# Design review: a nanobody against a Caulobacterales DUF6894 protein

The target's only tryptophan sits on a helix among acidic side chains, at the heart of the site this nanobody (VHH) was modelled against. The target is a DUF6894 domain-containing protein from Caulobacterales, possibly just one domain of it. All structures and binding changes here were computed, and none was measured in the lab.

Target sequence: MRYFFQLSDGHVLTDDEGEVFDNLDSAKVEAARIAGEWLRDNADEFAHEGTLLVEVLDERRAVLATVAVEANAPTGTVH

Starting nanobody: QVQLQESGGGLVQAGGSLRLSCAASGNTSSTYYIGWYRQAPGKEREFVAAIFGNRLTRYADSVKGRFTISRDNAKNTVYLQMNSLKPEDTAVYYCASGDGRYWGQGTQVTVSS

In silico complex, binder last:
């Protein structure tokens, strides 16, 4: 099946060509790899944005899986 | 340290095409994210297109459908294929690393009507 990827970090980067993978799990591995490469190379931008999403899409652009990374302030942590 | 060098600019008639190249040398690990920007006389520099890795791309609305960014990892080179050029595409085109630390010298694109 052909899967597409979309990266969101304040800006949206898209994959219009896609790539064939044997199954969704293999496409999720690629999404995780993309997220890791983005973080390695764009740590300063990520720290400013606070959120990175890498989505796996089907041919209809429906989201099948999401790799999400967050560096946000804690919500009301006490001690 | 990274050096970026643009080439491929020139004069072209409206409706024509040009292909710009951005060659990276030095520590190319920091060039996984490359963007193209342009600046016309008397205007602020504006974003044109960017590529991350081999396939993730972003385009300014004004060039979407006409320009295509691509990469050849073996040559450490990013390309901007510019089709259906218009006089308003006239500018100096720059490539830059995604963190904005490294910029090319610029290449002039002039589109005559």
């Amino acid at each position: 099946m052909r899967y597409f990827f979309q990266l969101s970090d304040g800006h949206v980067l898209t994959d219009d060509e896609g790539e064939v993978f044997d199954n969704l799990d293999s496409a999720k591995v690629e999404a995780a790899r993309i997220a890791g490469e983005w973080l390695r190379d764009n740590a300063d931008e990520f720290a400013h944005e606070g959120t990175l999403l890498v989505e796996v899409l089907d041919e209809r652009r429906a989201v099948l899986a999401t790799v999400a990374v967050e560096a946000n302030a804690p919500t009301g942590t006490v001690h | 340290q990274v050096q970026l060098q643009e080439s491929g600019g020139g004069l072209v008639q409206a409706g024509g095409s040009l292909r710009l190249s951005c060659a990276a040398s030095g520590n190319t690990s920091s060039t996984y994210y490359i963007g193209w920007y342009r600046q016309a006389p008397g205007k602020e520099r504006e974003f044109v297109a960017a590529i991350f890795g081999n396939r993730l791309t972003r385009y300014a609305d004004s060039v979407k459908g006409r320009f295509t960014i691509s990469r050849d990892n073996a040559k450490n080179t990013v390309y901007l294929q510019m089709n259906s050029l218009k006089p308003e595409d006239t500018a100096v085109y720059y490539c830059a690393s995604g963190d904005g630390r490294y910029w090319g010298q610029g290449t002039q694109v002039t589109v005559s009507s």

Numbering runs sequentially along each chain, without an antibody scheme. Initially, nanobody Tyr32, Tyr33 and Phe52 lay against the target's helical Glu37 and Trp38, while CDR2 residues 55–58 ran beside its strand around Thr14. Each mutant was built on and compared with the best design so far, called the reference.

## R55L and L56I

The CDR2 mutations R55L and L56I were predicted to diminish binding sharply. No reliable pose emerged. Arg55 had formed salt bridges with target Glu19 and Glu30, which leucine cannot make. Leu56 had nestled against target Phe5, Leu7, Leu13 and Thr14, where a β-branched isoleucine may fit differently.

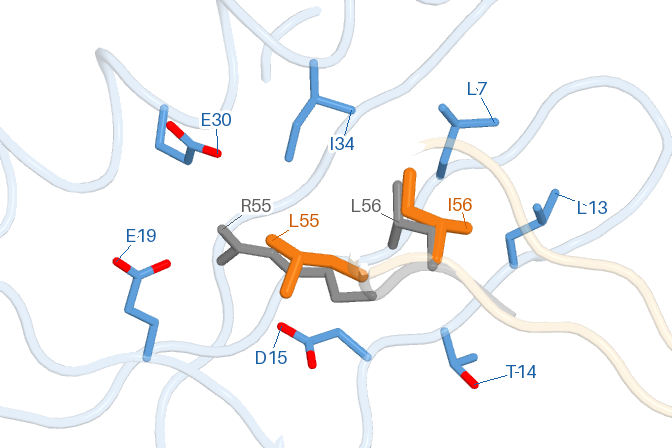
R55L and L56I overlaid on the earlier pose near target Leu13, Glu19 and Glu30, with old side chains gray, new ones orange and target residues blue. Here and below, any dashes link polar atoms that lie close in one sampled model; the description keeps to bonds found in a majority of the models.

## Y32P, Y33F and L56Y

Combining Y32P and Y33F in CDR1 with L56Y gave a mutant that underperformed badly in silico. It could not be placed with confidence. Proline removed the group that had hydrogen-bonded to target Glu37, and tyrosine may have crowded Leu56's niche. Phe33 kept the kind of ring that had contacted target Trp38.

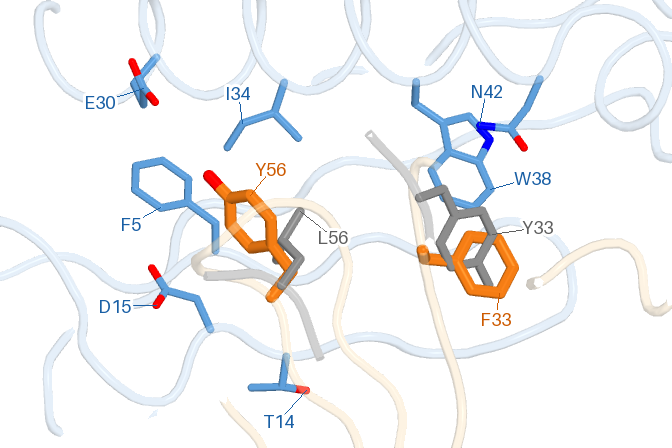
L56Y and Y33F with target Phe5, Ile34 and Trp38.

## Y32R, F52S and R58K

With Y32R, F52S and R58K, the nanobody was predicted to bind far more weakly. Its position became uncertain. Serine could hardly cover target Glu37 and Trp38 as Phe52 had, and the contacts of Tyr32 with target Glu37 and Arg58 with target His11 were also at stake.

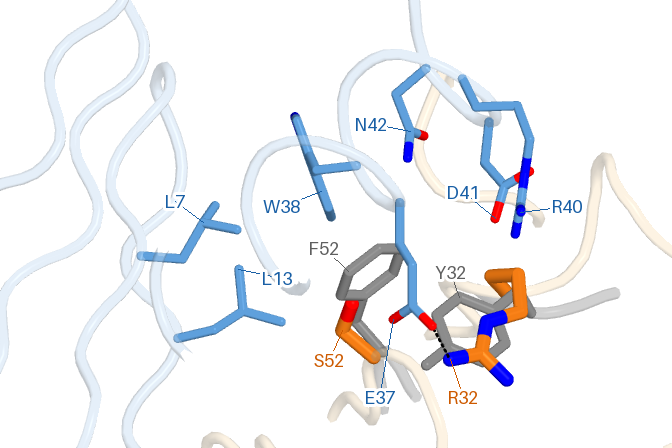
Y32R and F52S with target Glu37, Trp38 and Asp41.

## F52L and N54D

F52L and N54D, both in CDR2, were predicted to boost binding, and the mutant became the reference. Leu52 still rested on target Glu37 and Trp38, whereas position 54 had no lasting contact before or after. Tyr32 and Tyr33 gained backbone hydrogen bonds to target Asp41, though Leu56 left target Phe5 and Thr14. The smaller leucine may have let CDR1 settle closer.

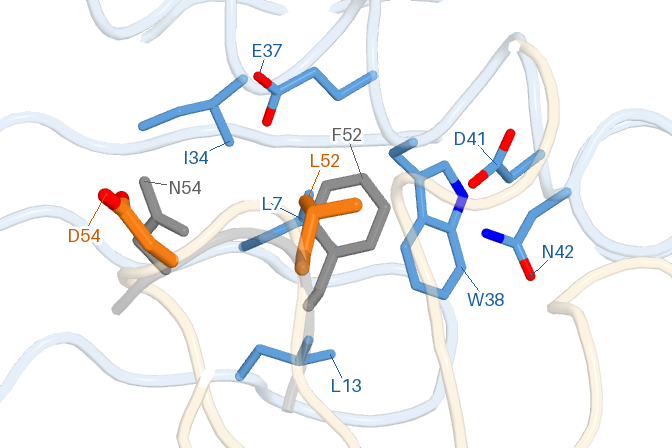
F52L and N54D with target Glu37, Trp38 and Asp41.

## S30H, G53R, T57S and D99K

The mutant carrying S30H, G53R, T57S and D99K outperformed the reference in silico and replaced it. Positions 30, 53 and 99 had only grazed the target. Now His30 lay on target Arg40 and Asp41, hydrogen-bonding to the Arg40 backbone. Arg53 and CDR3's Lys99 formed salt bridges with target Glu37 and Asp9, respectively. Ser57 preserved the backbone pairing with target Thr14. No single mutation could be credited.

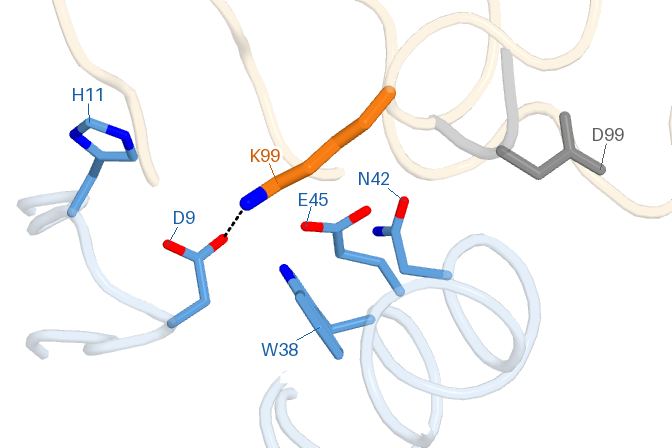
D99K near target Asp9, Asn42 and Glu45, with the old binder overlaid on the new pose.

## Y32D, R58Y and K99R

Y32D, R58Y and K99R together were predicted to diminish binding. Asp32 paired with target Arg40 but lost Tyr32's contact with target Glu37 and put a negative charge beside target Asp41. Tyr58 lay along target His11, Val12 and Leu13 without Arg58's hydrogen bond. These costs apparently outweighed Arg99's added salt bridge to target Glu45.

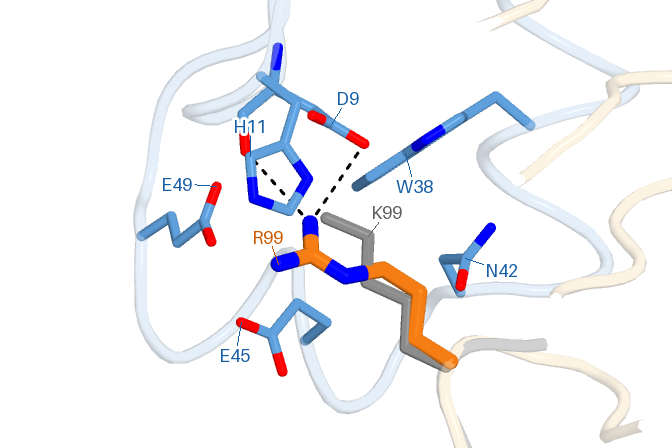
K99R with target Asp9, Asn42 and Glu45.

## L52I, R53G, S57T and K99Y

Introducing L52I, R53G, S57T and K99Y made the nanobody underperform by a wide margin in silico. No dependable complex was modelled. The charges that had paired with target Glu37 and Asp9 were gone, and isoleucine may have sat poorly against target Trp38.

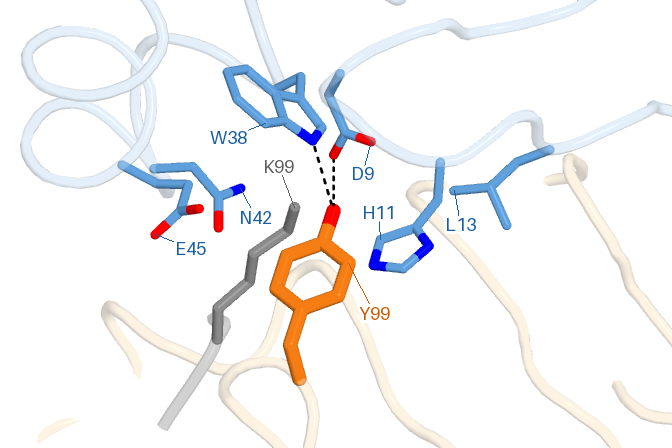
K99Y with target Asp9, Asn42 and Glu45.

## S57T and K99D

The reversions S57T and K99D yielded a mutant predicted to bind more tightly, and both were kept. Thr57 maintained the pairing with target Thr14. Asp99 gave up lysine's salt bridge to target Asp9 but hydrogen-bonded to the backbone of target Ala43, Asp44 and Glu45. A carboxylate can cap backbone amides at the start of a helix, which may have offset the nearby negative charges. The earlier four-mutation gain therefore did not require Ser57 or Lys99.

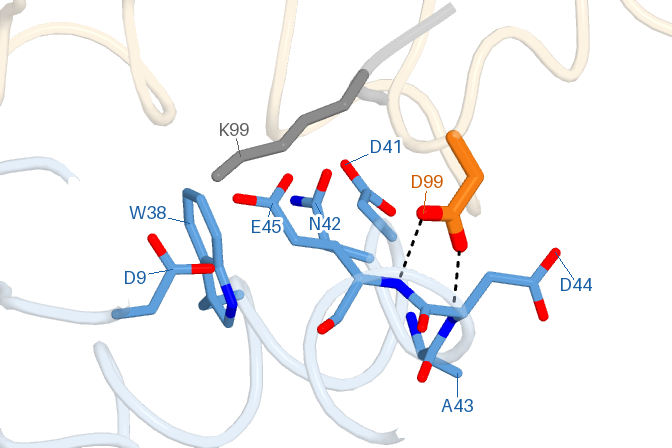
K99D with target Ala43, Asp44 and Glu45.

## S29D, Y32R and R53G

S29D and Y32R in CDR1, together with R53G, were predicted to boost binding, giving a new reference. Asp29 added a salt bridge with target Arg40 to the backbone hydrogen bond serine had made. Gly53 surrendered salt bridges to target Glu30 and Glu37, but Arg32 took over the latter while keeping its backbone bond to target Asp41. CDR1 now matched both charges on the helix, a plausible source of the gain. Y32R and R53G had each appeared in a poorly scoring mutant, so their company mattered.

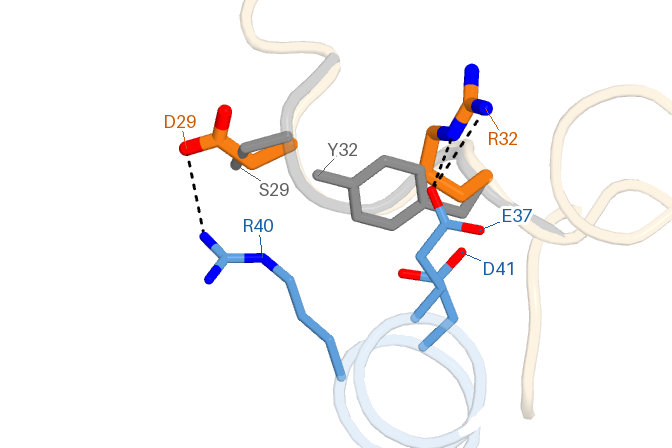
Y32R and S29D with target Glu37, Arg40 and Asp41.

## R55I, L56K and T57K

Rewriting CDR2 with R55I, L56K and T57K was predicted to weaken binding greatly. The mutant found no convincing pose. Isoleucine could not replace Arg55's salt bridges, by then with target Asp15 and Glu19, and Lys56 brought charge to a position facing target Leu7, Leu13 and Ile34. Thr57's pairing had used its backbone, leaving lysine's effect there unclear.

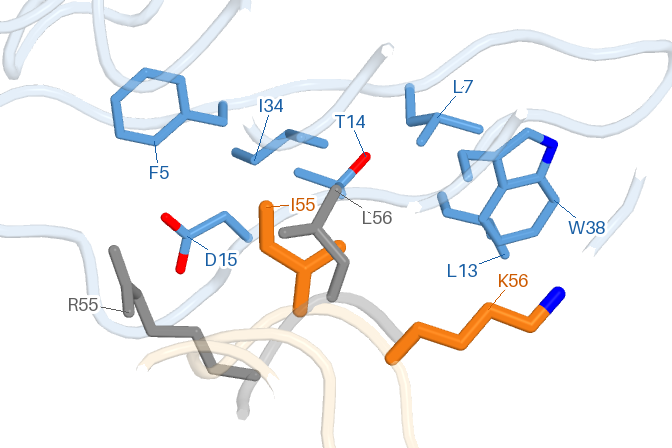
R55I and L56K with target Leu7, Leu13, Asp15 and Ile34.

## H30S and L52F

Restoring two starting residues through H30S and L52F caused the mutant to underperform severely in silico. Ser30 lost histidine's hold on target Arg40, and neighbouring Asp29 lost its hydrogen bond and salt bridge to that residue. Phe52 reached target Leu7 as well as Glu37 and Trp38, and Leu56 regained target Phe5 and Thr14. The added CDR2 contacts seemingly could not make up for a loosened CDR1.

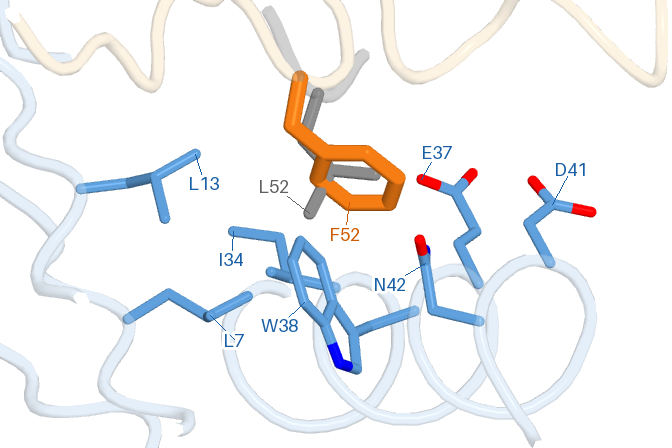
L52F with target Leu7, Glu37 and Trp38.

## D29E, H30V, T31N and L56F

A mutant with D29E, H30V, T31N and L56F was predicted to bind much more weakly. Its placement was unreliable. Both residues holding target Arg40 had changed, and phenylalanine may have been too bulky between target Leu7, Leu13 and Ile34. Thr31 had merely brushed target Asp41.

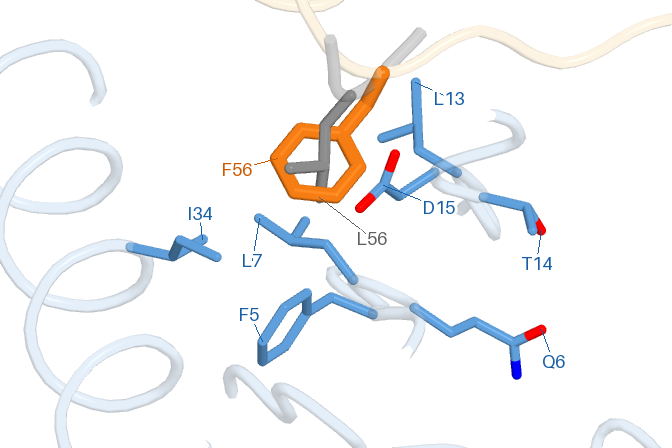
L56F with target Leu7, Leu13 and Ile34.

## L52V, R55N and T57S

L52V, R55N and T57S were predicted to diminish binding substantially. No trustworthy pose remained. Valine has less reach toward target Trp38, and asparagine lacks the charge that had engaged target Asp15 and Glu19. Ser57 had previously supported the backbone pairing, making it a less likely cause.

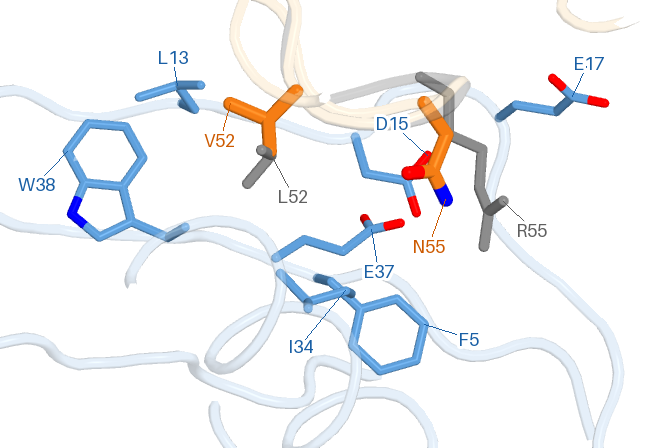
R55N and L52V overlaid on the earlier pose near target Asp15, Glu37 and Trp38.

## H30S, Y33D and D99F

The H30S, Y33D and D99F mutant heavily underperformed the reference in silico. Its binding mode was unresolved. Asp33 put a carboxylate where a ring had contacted target Trp38 and Asp41. Phe99 could not reproduce aspartate's side-chain hydrogen bonding, and Ser30 offered less surface to target Arg40.

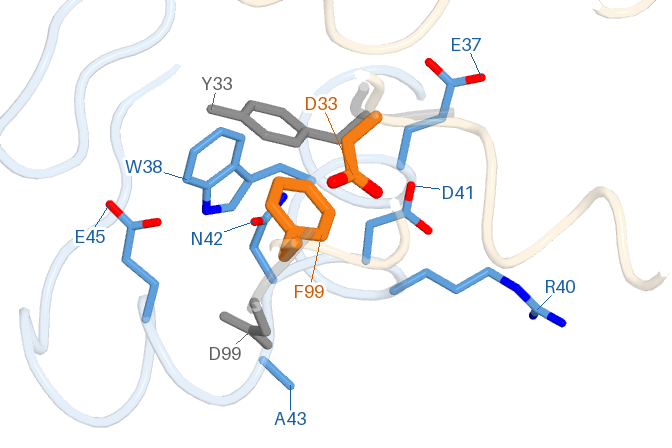
D99F and Y33D overlaid on the earlier pose near target Trp38, Asp41 and Glu45.

## D29G, H30S and Y33D

With D29G, H30S and Y33D in CDR1, predicted binding was far weaker. The mutant lacked a credible pose even with Asp99 intact. It had shed the side chains that held target Arg40 and the ring that covered target Trp38.

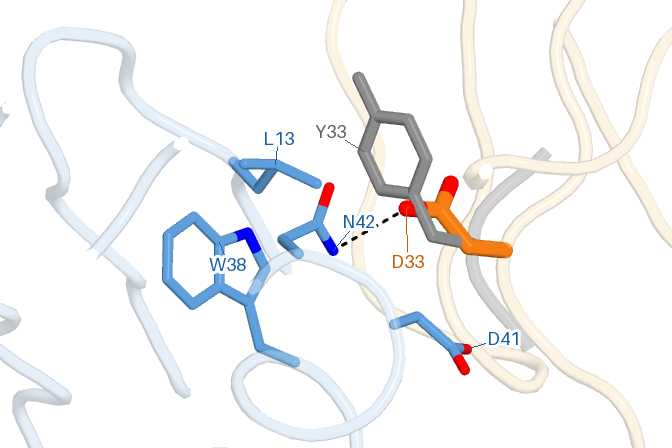
Y33D with target Trp38, Asp41 and Asn42.

## D29W and T57S

D29W with T57S was predicted to diminish binding steeply. Trp29 kept the packing and backbone hydrogen bond with target Arg40 but lost the salt bridge, and nanobody Arg32 now sat close to that positive charge. Ser57 still paired with target Thr14. Asp29 had probably helped balance the two arginines, although its role was not isolated.

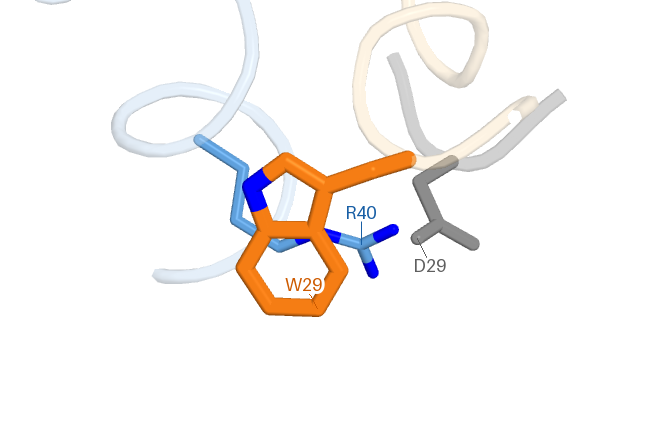
D29W with target Arg40.

## The overall best design

The reference produced by S29D, Y32R and R53G was the overall best. It differed from the start by S29D, S30H, Y32R, F52L and N54D, had a confidently modelled interface and was predicted to bind far more tightly.

Final nanobody: QVQLQESGGGLVQAGGSLRLSCAASGNTDHTRYIGWYRQAPGKEREFVAAILGDRLTRYADSVKGRFTISRDNAKNTVYLQMNSLKPEDTAVYYCASGDGRYWGQGTQVTVSS

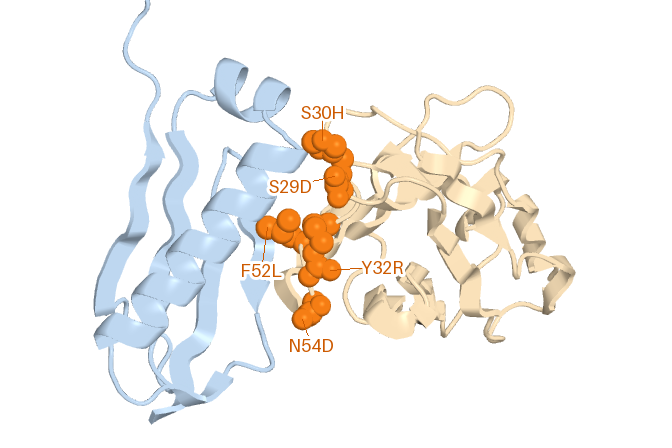
The final complex, with the target pale blue, the nanobody pale orange and side chains that differ from the start as orange spheres.

## What this target wants

Every mutant combined mutations, so preferences at single positions are inferences. Along the target helix, the predictions favor an acid at nanobody position 29 and histidine at 30 for target Arg40, with arginine at 32 for target Glu37. Target Trp38 appears best served by tyrosine at 33 and leucine at 52.

On the strand side, they favor Arg55 for target Asp15 and Glu19, Leu56 for target Leu7, Leu13 and Ile34, Thr57 for backbone pairing with target Thr14, and Arg58 for target His11. In CDR3, they favor Asp99 against the backbone of target residues 43–45, despite the acidic surroundings.

They argue against neutralizing positions 29 or 55, shrinking His30, placing acids at 32 or 33, putting small or β-branched residues at 52, and introducing aromatic or charged side chains at 56.